# Side-chain replacements in a nanobody against a sulfur carrier protein

Let us begin with a phenylalanine, which projects from a helix on our target between a tryptophan and a second phenylalanine. The target is the molybdopterin synthase sulfur carrier subunit from Ovalentaria, and the binder is a nanobody. However believable they seem, the structures and binding effects here are computed, not measured.

The target sequence is: MCGSLGVRGAAPDERSVWWFFMTAQVLVLYFAKSAELTGRKEEELPDVPTPISSGDLWRLLLRRHPRLSALQHHVVLAVRQQYVAVGDQVVTLADGDEVAVVPPLSGG

The starting nanobody is: QLQLVESGGGLVQAGGSLRLSCTASGSTIRMGWFRQGPGKEREFVAYILTYSGKPYYADSVKGRFTISRDNAKNTLYLQMNSLKSEDTAVYYCAAITLEEPLRPVWGKGTRVTVSS

Predicted starting complex, target first:
Amino acid sequence: MCGSLGVRGAAPDERSVWWFFMTAQVLVLYFAKSAELTGRKEEELPDVPTPISSGDLWRLLLRRHPRLSALQHHVVLAVRQQYVAVGDQVVTLADGDEVAVVPPLSGG
Amino acid sequence: QLQLVESGGGLVQAGGSLRLSCTASGSTIRMGWFRQGPGKEREFVAYILTYSGKPYYADSVKGRFTISRDNAKNTLYLQMNSLKSEDTAVYYCAAITLEEPLRPVWGKGTRVTVSS
Repeated sequence: MCGSLGVRGAAPDERSVWWFFMTAQVLVLYFAKSAELTGRKEEELPDVPTPISSGDLWRLLLRRHPRLSALQHHVVLAVRQQYVAVGDQVVTLADGDEVAVVPPLSGG
Repeated sequence: QLQLVESGGGLVQAGGSLRLSCTASGSTIRMGWFRQGPGKEREFVAYILTYSGKPYYADSVKGRFTISRDNAKNTLYLQMNSLKSEDTAVYYCAAITLEEPLRPVWGKGTRVTVSS
């Protein structure tokens, strides 16, 4: 079993075997419709692979909460309170990072 | 269950080139190549993030090997140039699957022998 090796203050060599298996524990925050679709306002995810594209991060959330598909193509993510479009942007996550699911306003 | 099918291994002279392929049967988050030489532990070669295509390389292969992926074919490639005898190994494809649980899946390996 491969788990997170949290290296606070310094990252391990990205070319090591352990970089392929790196994970982080993140807090996911669900706003508005996403809270309704998931049935919760927040969720801890213990082993999110990192680094990860925002598109793959969204796919992980969809896998875990299939009803989020109702928001497909209309949602944006915020990582550590910074807006991240769902797509090919790569984010590096550390233990305790927040990932917010921000759906559009109703009526759209 | 995710399956990885490798191909492209063989015998090649030093200085030569070889291309390895690995086809995945399902969705992945990242894919990579590892290798195990005679009497050695398995070591990292390269990996690529599936969605973005961002590659990462071990120092020993940087500049000589190129990892790439064909998303339509769900196939990972390793182009190996300027091969050296120390590149002789069984090469393994690995992936982190999108399916729960999020854990590594390994291929059976393909043998590469570099003769001098």

Numbering runs sequentially along each chain, without an antibody scheme, making our phenylalanine target Phe20. Each variant makes one replacement in the template, meaning the best nanobody so far, and is ranked against it.

Variant 1. Tyr47Arg, at the start of CDR2, greatly underperforms the template in silico. The tyrosine rests against target Trp19 and Phe20, whereas arginine yields no reliable model of the complex. A flexible, charged side chain probably suits this aromatic patch poorly.

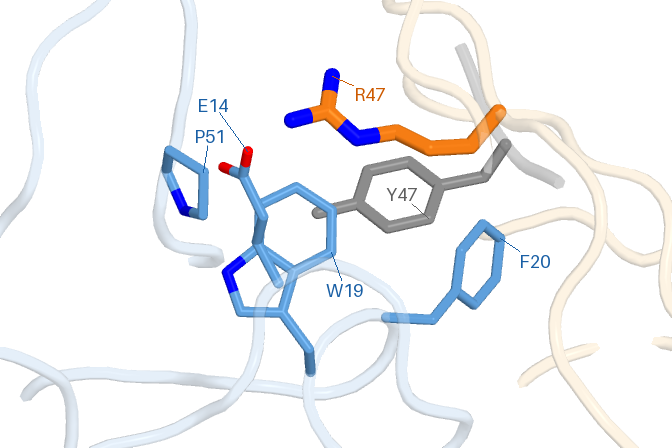
Tyr47Arg near target Trp19 and Phe20, with the old side chain gray, the new one orange and target residues blue. The close-ups each come from a single predicted structure, whose polar contacts are dashed; the text follows the consensus of the predictions, so the two can differ.

Variant 2. Tyr51Gly, in CDR2, ties with the template, which we keep. The ring covers target Gly55, Asp56, Gly87 and Asp88, while glycine only grazes Asp88. Some other packing goes too, but a new backbone hydrogen bond from binder Leu98 to target Arg63 may compensate.

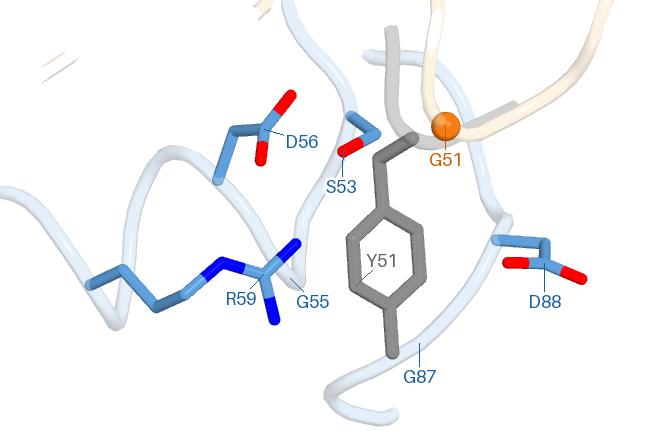
Tyr51Gly beside target Gly55, Asp56, Gly87 and Asp88.

Variant 3. Tyr51Asn also comes out level, leaving the template unchanged. Asparagine trades the ring's packing for a hydrogen bond to target Ser53, and binder Glu99 loses its salt bridge to target Arg63. This polar patch seems to accept quite different partners.

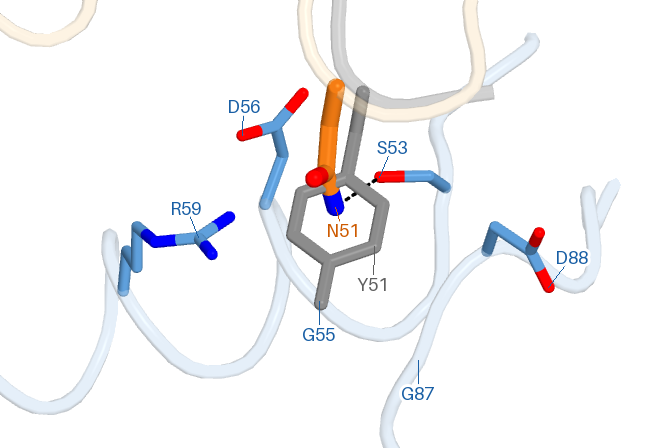
Tyr51Asn with target Ser53, Asp56 and Asp88.

Variant 4. With Ile96Trp, early in CDR3, the nanobody underperforms by a wide margin. Isoleucine nestles among target Phe20, Phe21 and Pro49, but with tryptophan the binder cannot be placed convincingly. The double ring is presumably too large.

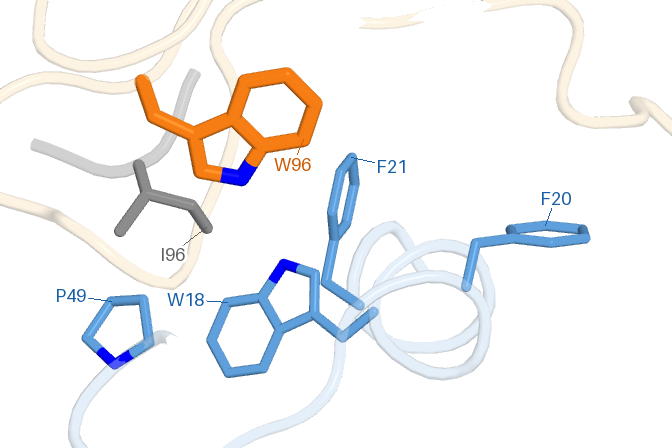
Ile96Trp among target Trp18, Phe20, Phe21 and Pro49.

Variant 5. Leu98Phe, also in CDR3, performs much like the template, so leucine stays. It lies along target Arg59 and Leu60, and phenylalanine extends that contact to Arg63 on the same helix. The extra reach brings no predicted benefit.

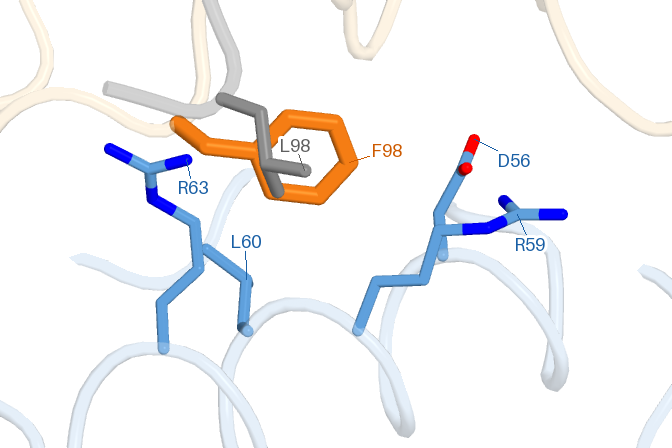
Leu98Phe alongside target Arg59, Leu60 and Arg63.

Variant 6. Glu100Asp, further along CDR3, outperforms the template in silico and is carried forward. Glutamate only brushes target Arg64, and the shorter aspartate has no lasting partner. Elsewhere, target Phe21 exchanges binder Ile96 for Phe34, and binder Ile29 leaves target Ile52. These contacts do not explain the gain.

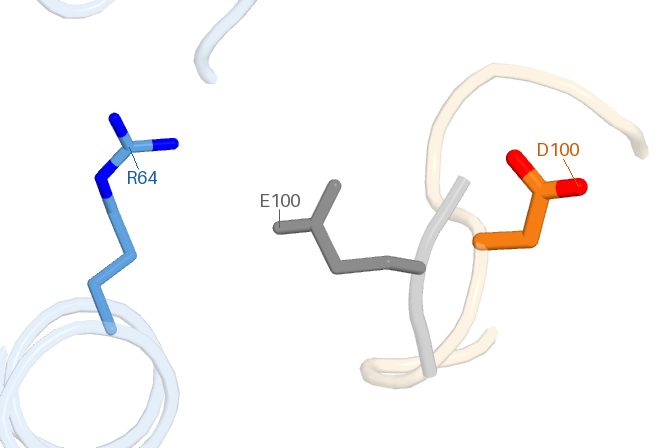
Glu100Asp near target Arg64.

Variant 7. Leu98Phe, now alongside Asp100, underperforms heavily. The ring meets target Asp56, Arg59 and Arg63 but gives up leucine's contact with Leu60, and neighboring packing rearranges. Losing that hydrophobic partner may matter, since the earlier, neutral version retains it. Notice that one replacement can fare differently in two templates.

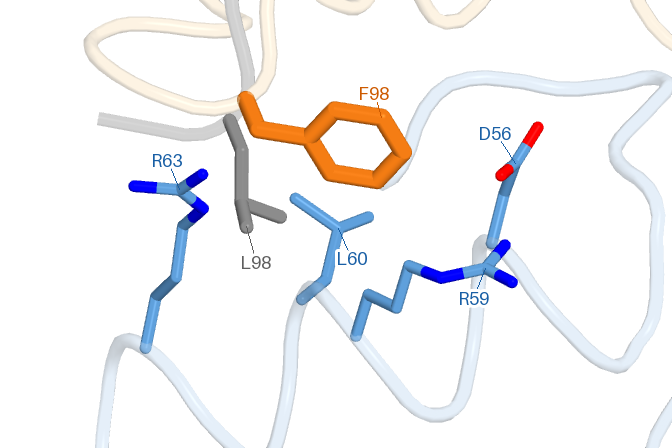
Leu98Phe with target Asp56, Arg59, Leu60 and Arg63.

Variant 8. For Tyr51Gly on this template, the result is another draw, and we keep tyrosine. Broad contact dwindles to glancing touches on target Ser53, Asp56 and Asp88. Gains elsewhere, including a hydrogen bond from binder Arg30 to the backbone of target Thr50, may offset the loss.

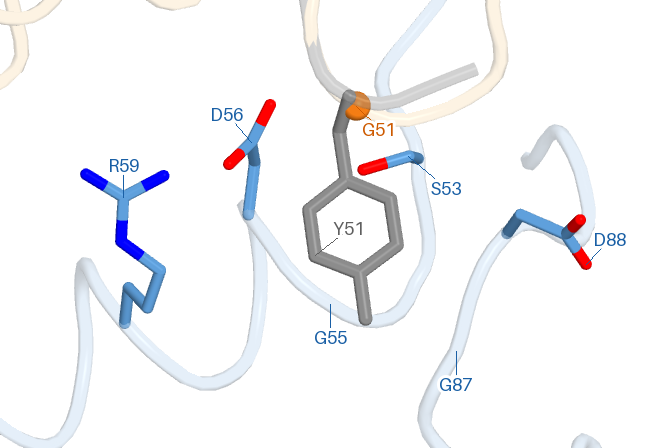
Tyr51Gly near target Ser53, Asp56 and Asp88.

Variant 9. Ile29Leu, in CDR1, underperforms the template. Both isomers sit against target Pro49 and Asp56, so the contacts offer no explanation. Perhaps isoleucine's branch near the backbone suits the loop better.

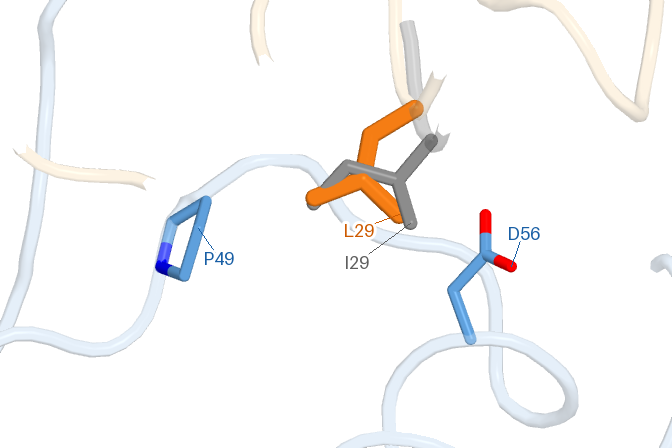
Ile29Leu beside target Pro49 and Asp56.

Variant 10. Gly32Val, just after CDR1, underperforms severely in silico. Glycine sits just within reach of target Phe20, and valine leaves no credible bound arrangement. The likely reading is that glycine makes room for the target's ring.

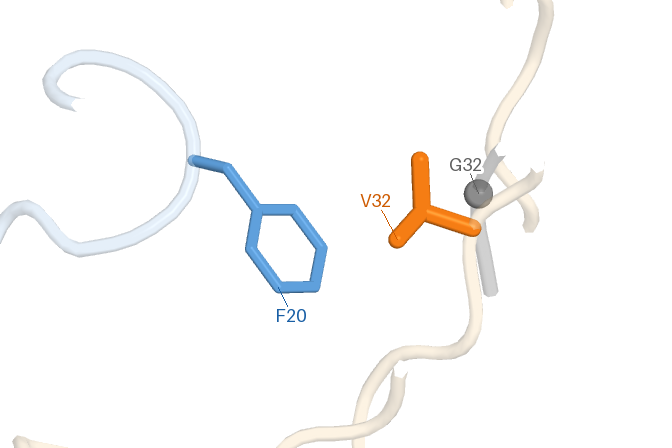
Gly32Val next to target Phe20.

Variant 11. With Tyr56Val, on the strand leaving CDR2, the design underperforms. Tyrosine leans on target Pro51, whereas valine merely skims target Ser16. The binder shifts, and its Tyr51 loses target Ser53, Gly55 and Gly87, suggesting that the ring at 56 helps set the orientation.

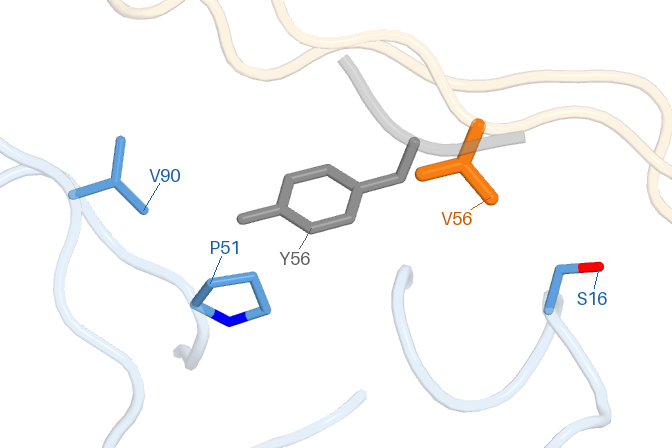
Tyr56Val with target Ser16, Pro51 and Val90.

Variant 12. Ala95Phe, at the base of CDR3, greatly underperforms. Neither side chain makes much contact with target Phe20, and binder Arg30 even gains a hydrogen bond. The contacts leave this unexplained, though the ring might crowd the nanobody's own loops.

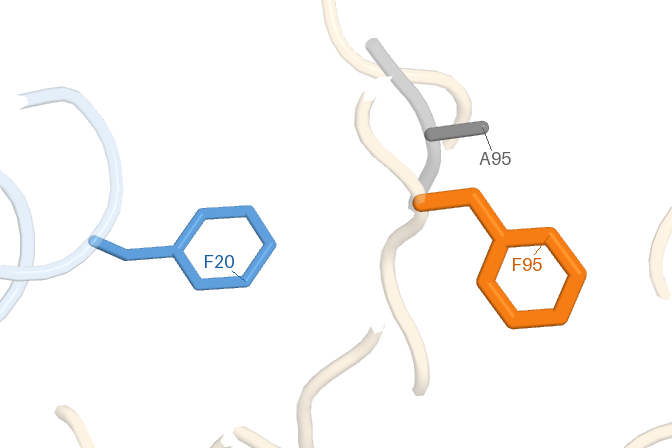
Ala95Phe near target Phe20.

Variant 13. Ile96Phe underperforms by a large margin in silico. Isoleucine presses against target Phe20, and with phenylalanine no dependable complex emerges. Both are hydrophobic, so size and shape are the likelier problem.

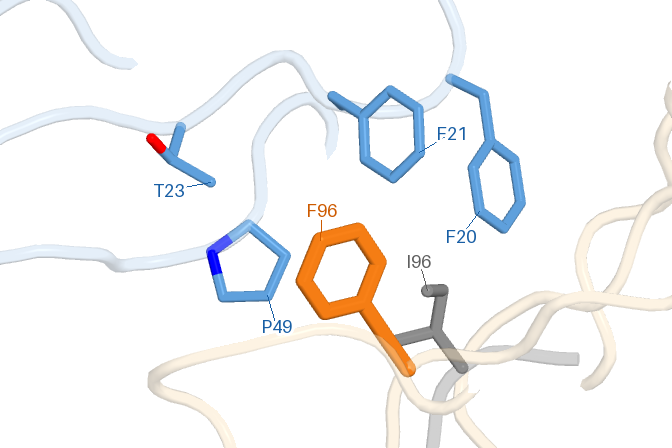
Ile96Phe among target Phe20, Phe21, Thr23 and Pro49.

Variant 14. Leu49Thr, in CDR2, underperforms sharply. Leucine spans target Pro51 and Val90, while the shorter, polar threonine holds neither. Binder Arg30 also swaps a hydrogen bond from target Pro51 to Thr50, and binder Tyr51 sheds some packing. This patch appears to need nonpolar reach.

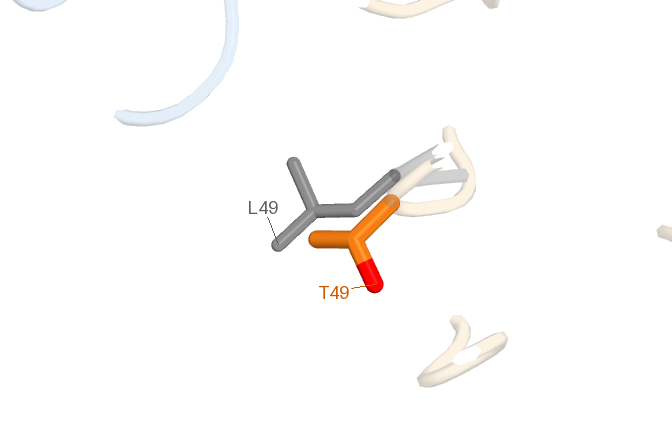
Leu49Thr, with the old binder laid onto the new pose and no target residue close enough to draw.

Variant 15. Ile96Tyr strongly underperforms the template. Tyrosine keeps isoleucine's contact with target Phe20 and adds Phe21, so lost packing is not the explanation. With all three aromatic replacements faring poorly, we can infer that a ring is awkward to accommodate here.

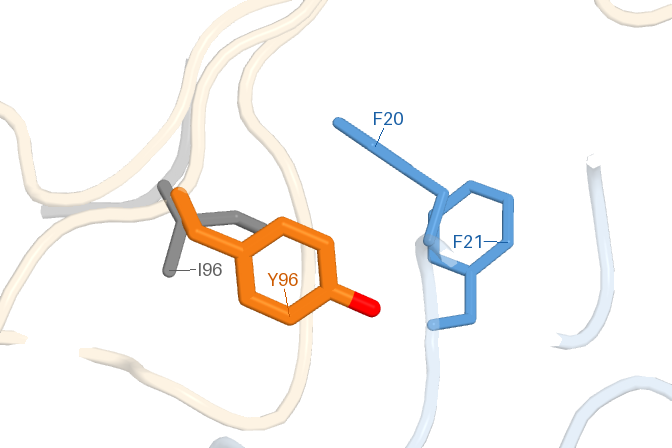
Ile96Tyr beside target Phe20 and Phe21.

Variant 16. Arg30Phe, in CDR1, underperforms drastically in silico. Arginine lies against target Phe20 and hydrogen-bonds to the backbone of target Trp19, Phe20 and Pro51. A phenyl ring cannot donate those bonds, which plausibly explains why the binder's placement becomes uncertain.

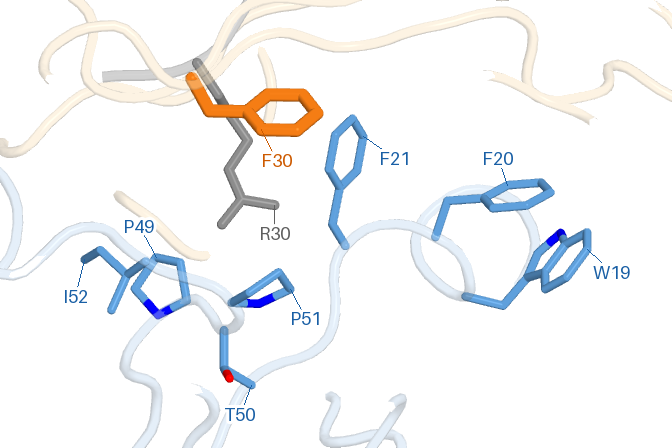
Arg30Phe among target Trp19, Phe20, Thr50 and Pro51.

Variant 17. With Tyr47Phe, the nanobody outperforms the template and takes its place. The ring keeps target Trp19 and Phe20 and now reaches Pro51 too. Removing the hydroxyl probably suits this nonpolar patch, consistent with what we see for arginine.

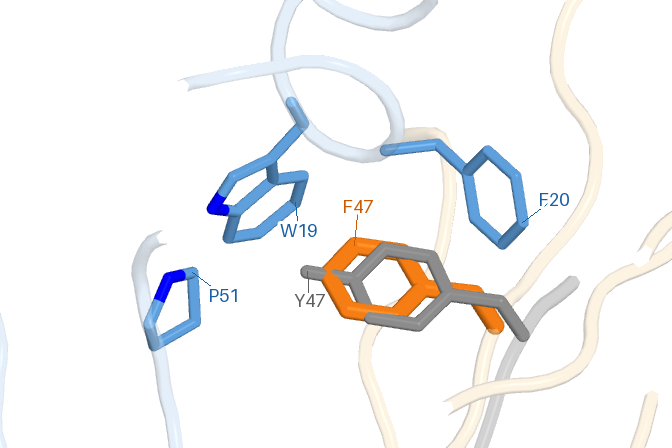
Tyr47Phe beside target Trp19, Phe20 and Pro51.

Variant 18. Tyr56Leu underperforms the new template by a long way. Tyrosine here touches both target Trp19 and Pro51, and leucine retains only Trp19. Binder Leu49 also loses Pro51, and binder Tyr51 loses target Asp88. As with valine, a smaller aliphatic group seems unable to support the surrounding contacts.

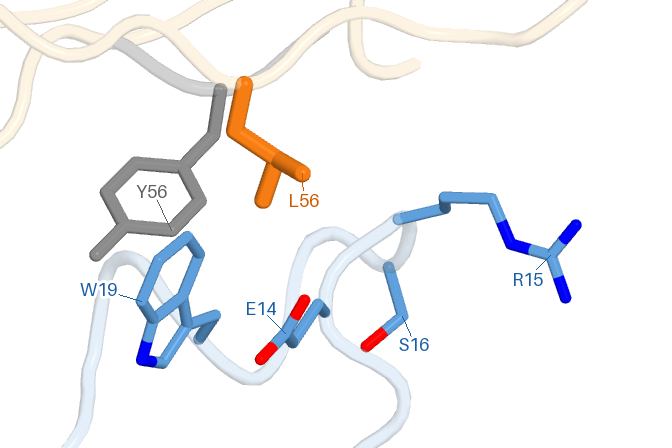
Tyr56Leu near target Arg15, Ser16 and Trp19, with the old binder laid onto the new pose.

Variant 19. Leu102Pro, in CDR3, far outperforms the template in silico and is kept. Leucine meets the charged target Asp47, whereas proline settles against the nonpolar Pro49 and Leu60. Binder Ile29 moves from target Pro49 to Ile52 and Leu60. A closer hydrophobic match and a stiffer loop may both contribute.

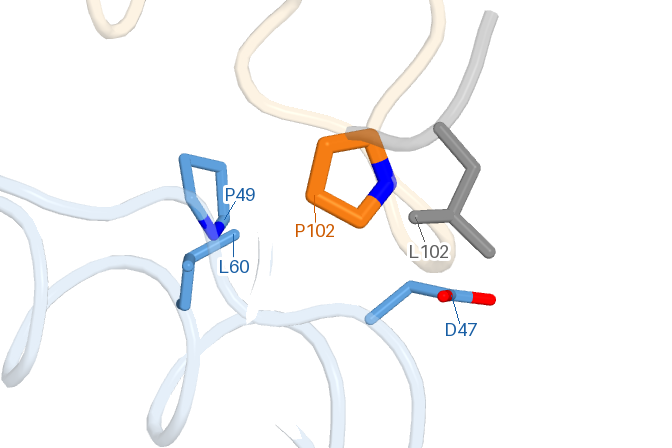
Leu102Pro near target Asp47, Pro49 and Leu60, with the old binder laid onto the new pose.

The best design of the series combines Tyr47Phe, Glu100Asp and Leu102Pro, and it greatly outperforms the start in silico. Its interface is confidently predicted, with binder Asp100 now forming a salt bridge to target Arg64.

Its sequence is: QLQLVESGGGLVQAGGSLRLSCTASGSTIRMGWFRQGPGKEREFVAFILTYSGKPYYADSVKGRFTISRDNAKNTLYLQMNSLKSEDTAVYYCAAITLEDPPRPVWGKGTRVTVSS

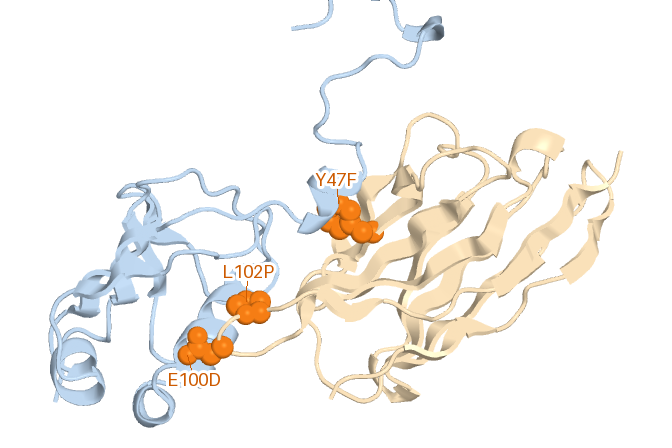
The final complex, with the target pale blue, the binder pale orange and side chains that differ from the start as orange spheres.

So what does this target want? Around its Trp19, Phe20 and Phe21, the predictions favor a closely fitted, largely nonpolar binder surface: phenylalanine at 47, isoleucine at 96, and small residues at 32 and 95. They also favor arginine at 30, which hydrogen-bonds to the target's backbone.

Across target Pro49, Pro51, Ile52, Leu60 and Val90, they favor binder Ile29, Leu49, Tyr56, Leu98 and Pro102. Aspartate is preferred to glutamate at binder position 100, while position 51 tolerates glycine or asparagine.

For predicted binding, the things to avoid in the nanobody are bulk at 32 and 95, aromatic rings at 30 and 96, arginine at 47, a short polar residue at 49 and aliphatic substitutes at 56. Even leucine at 29 carries a computed cost, as does phenylalanine at 98 once Asp100 is present.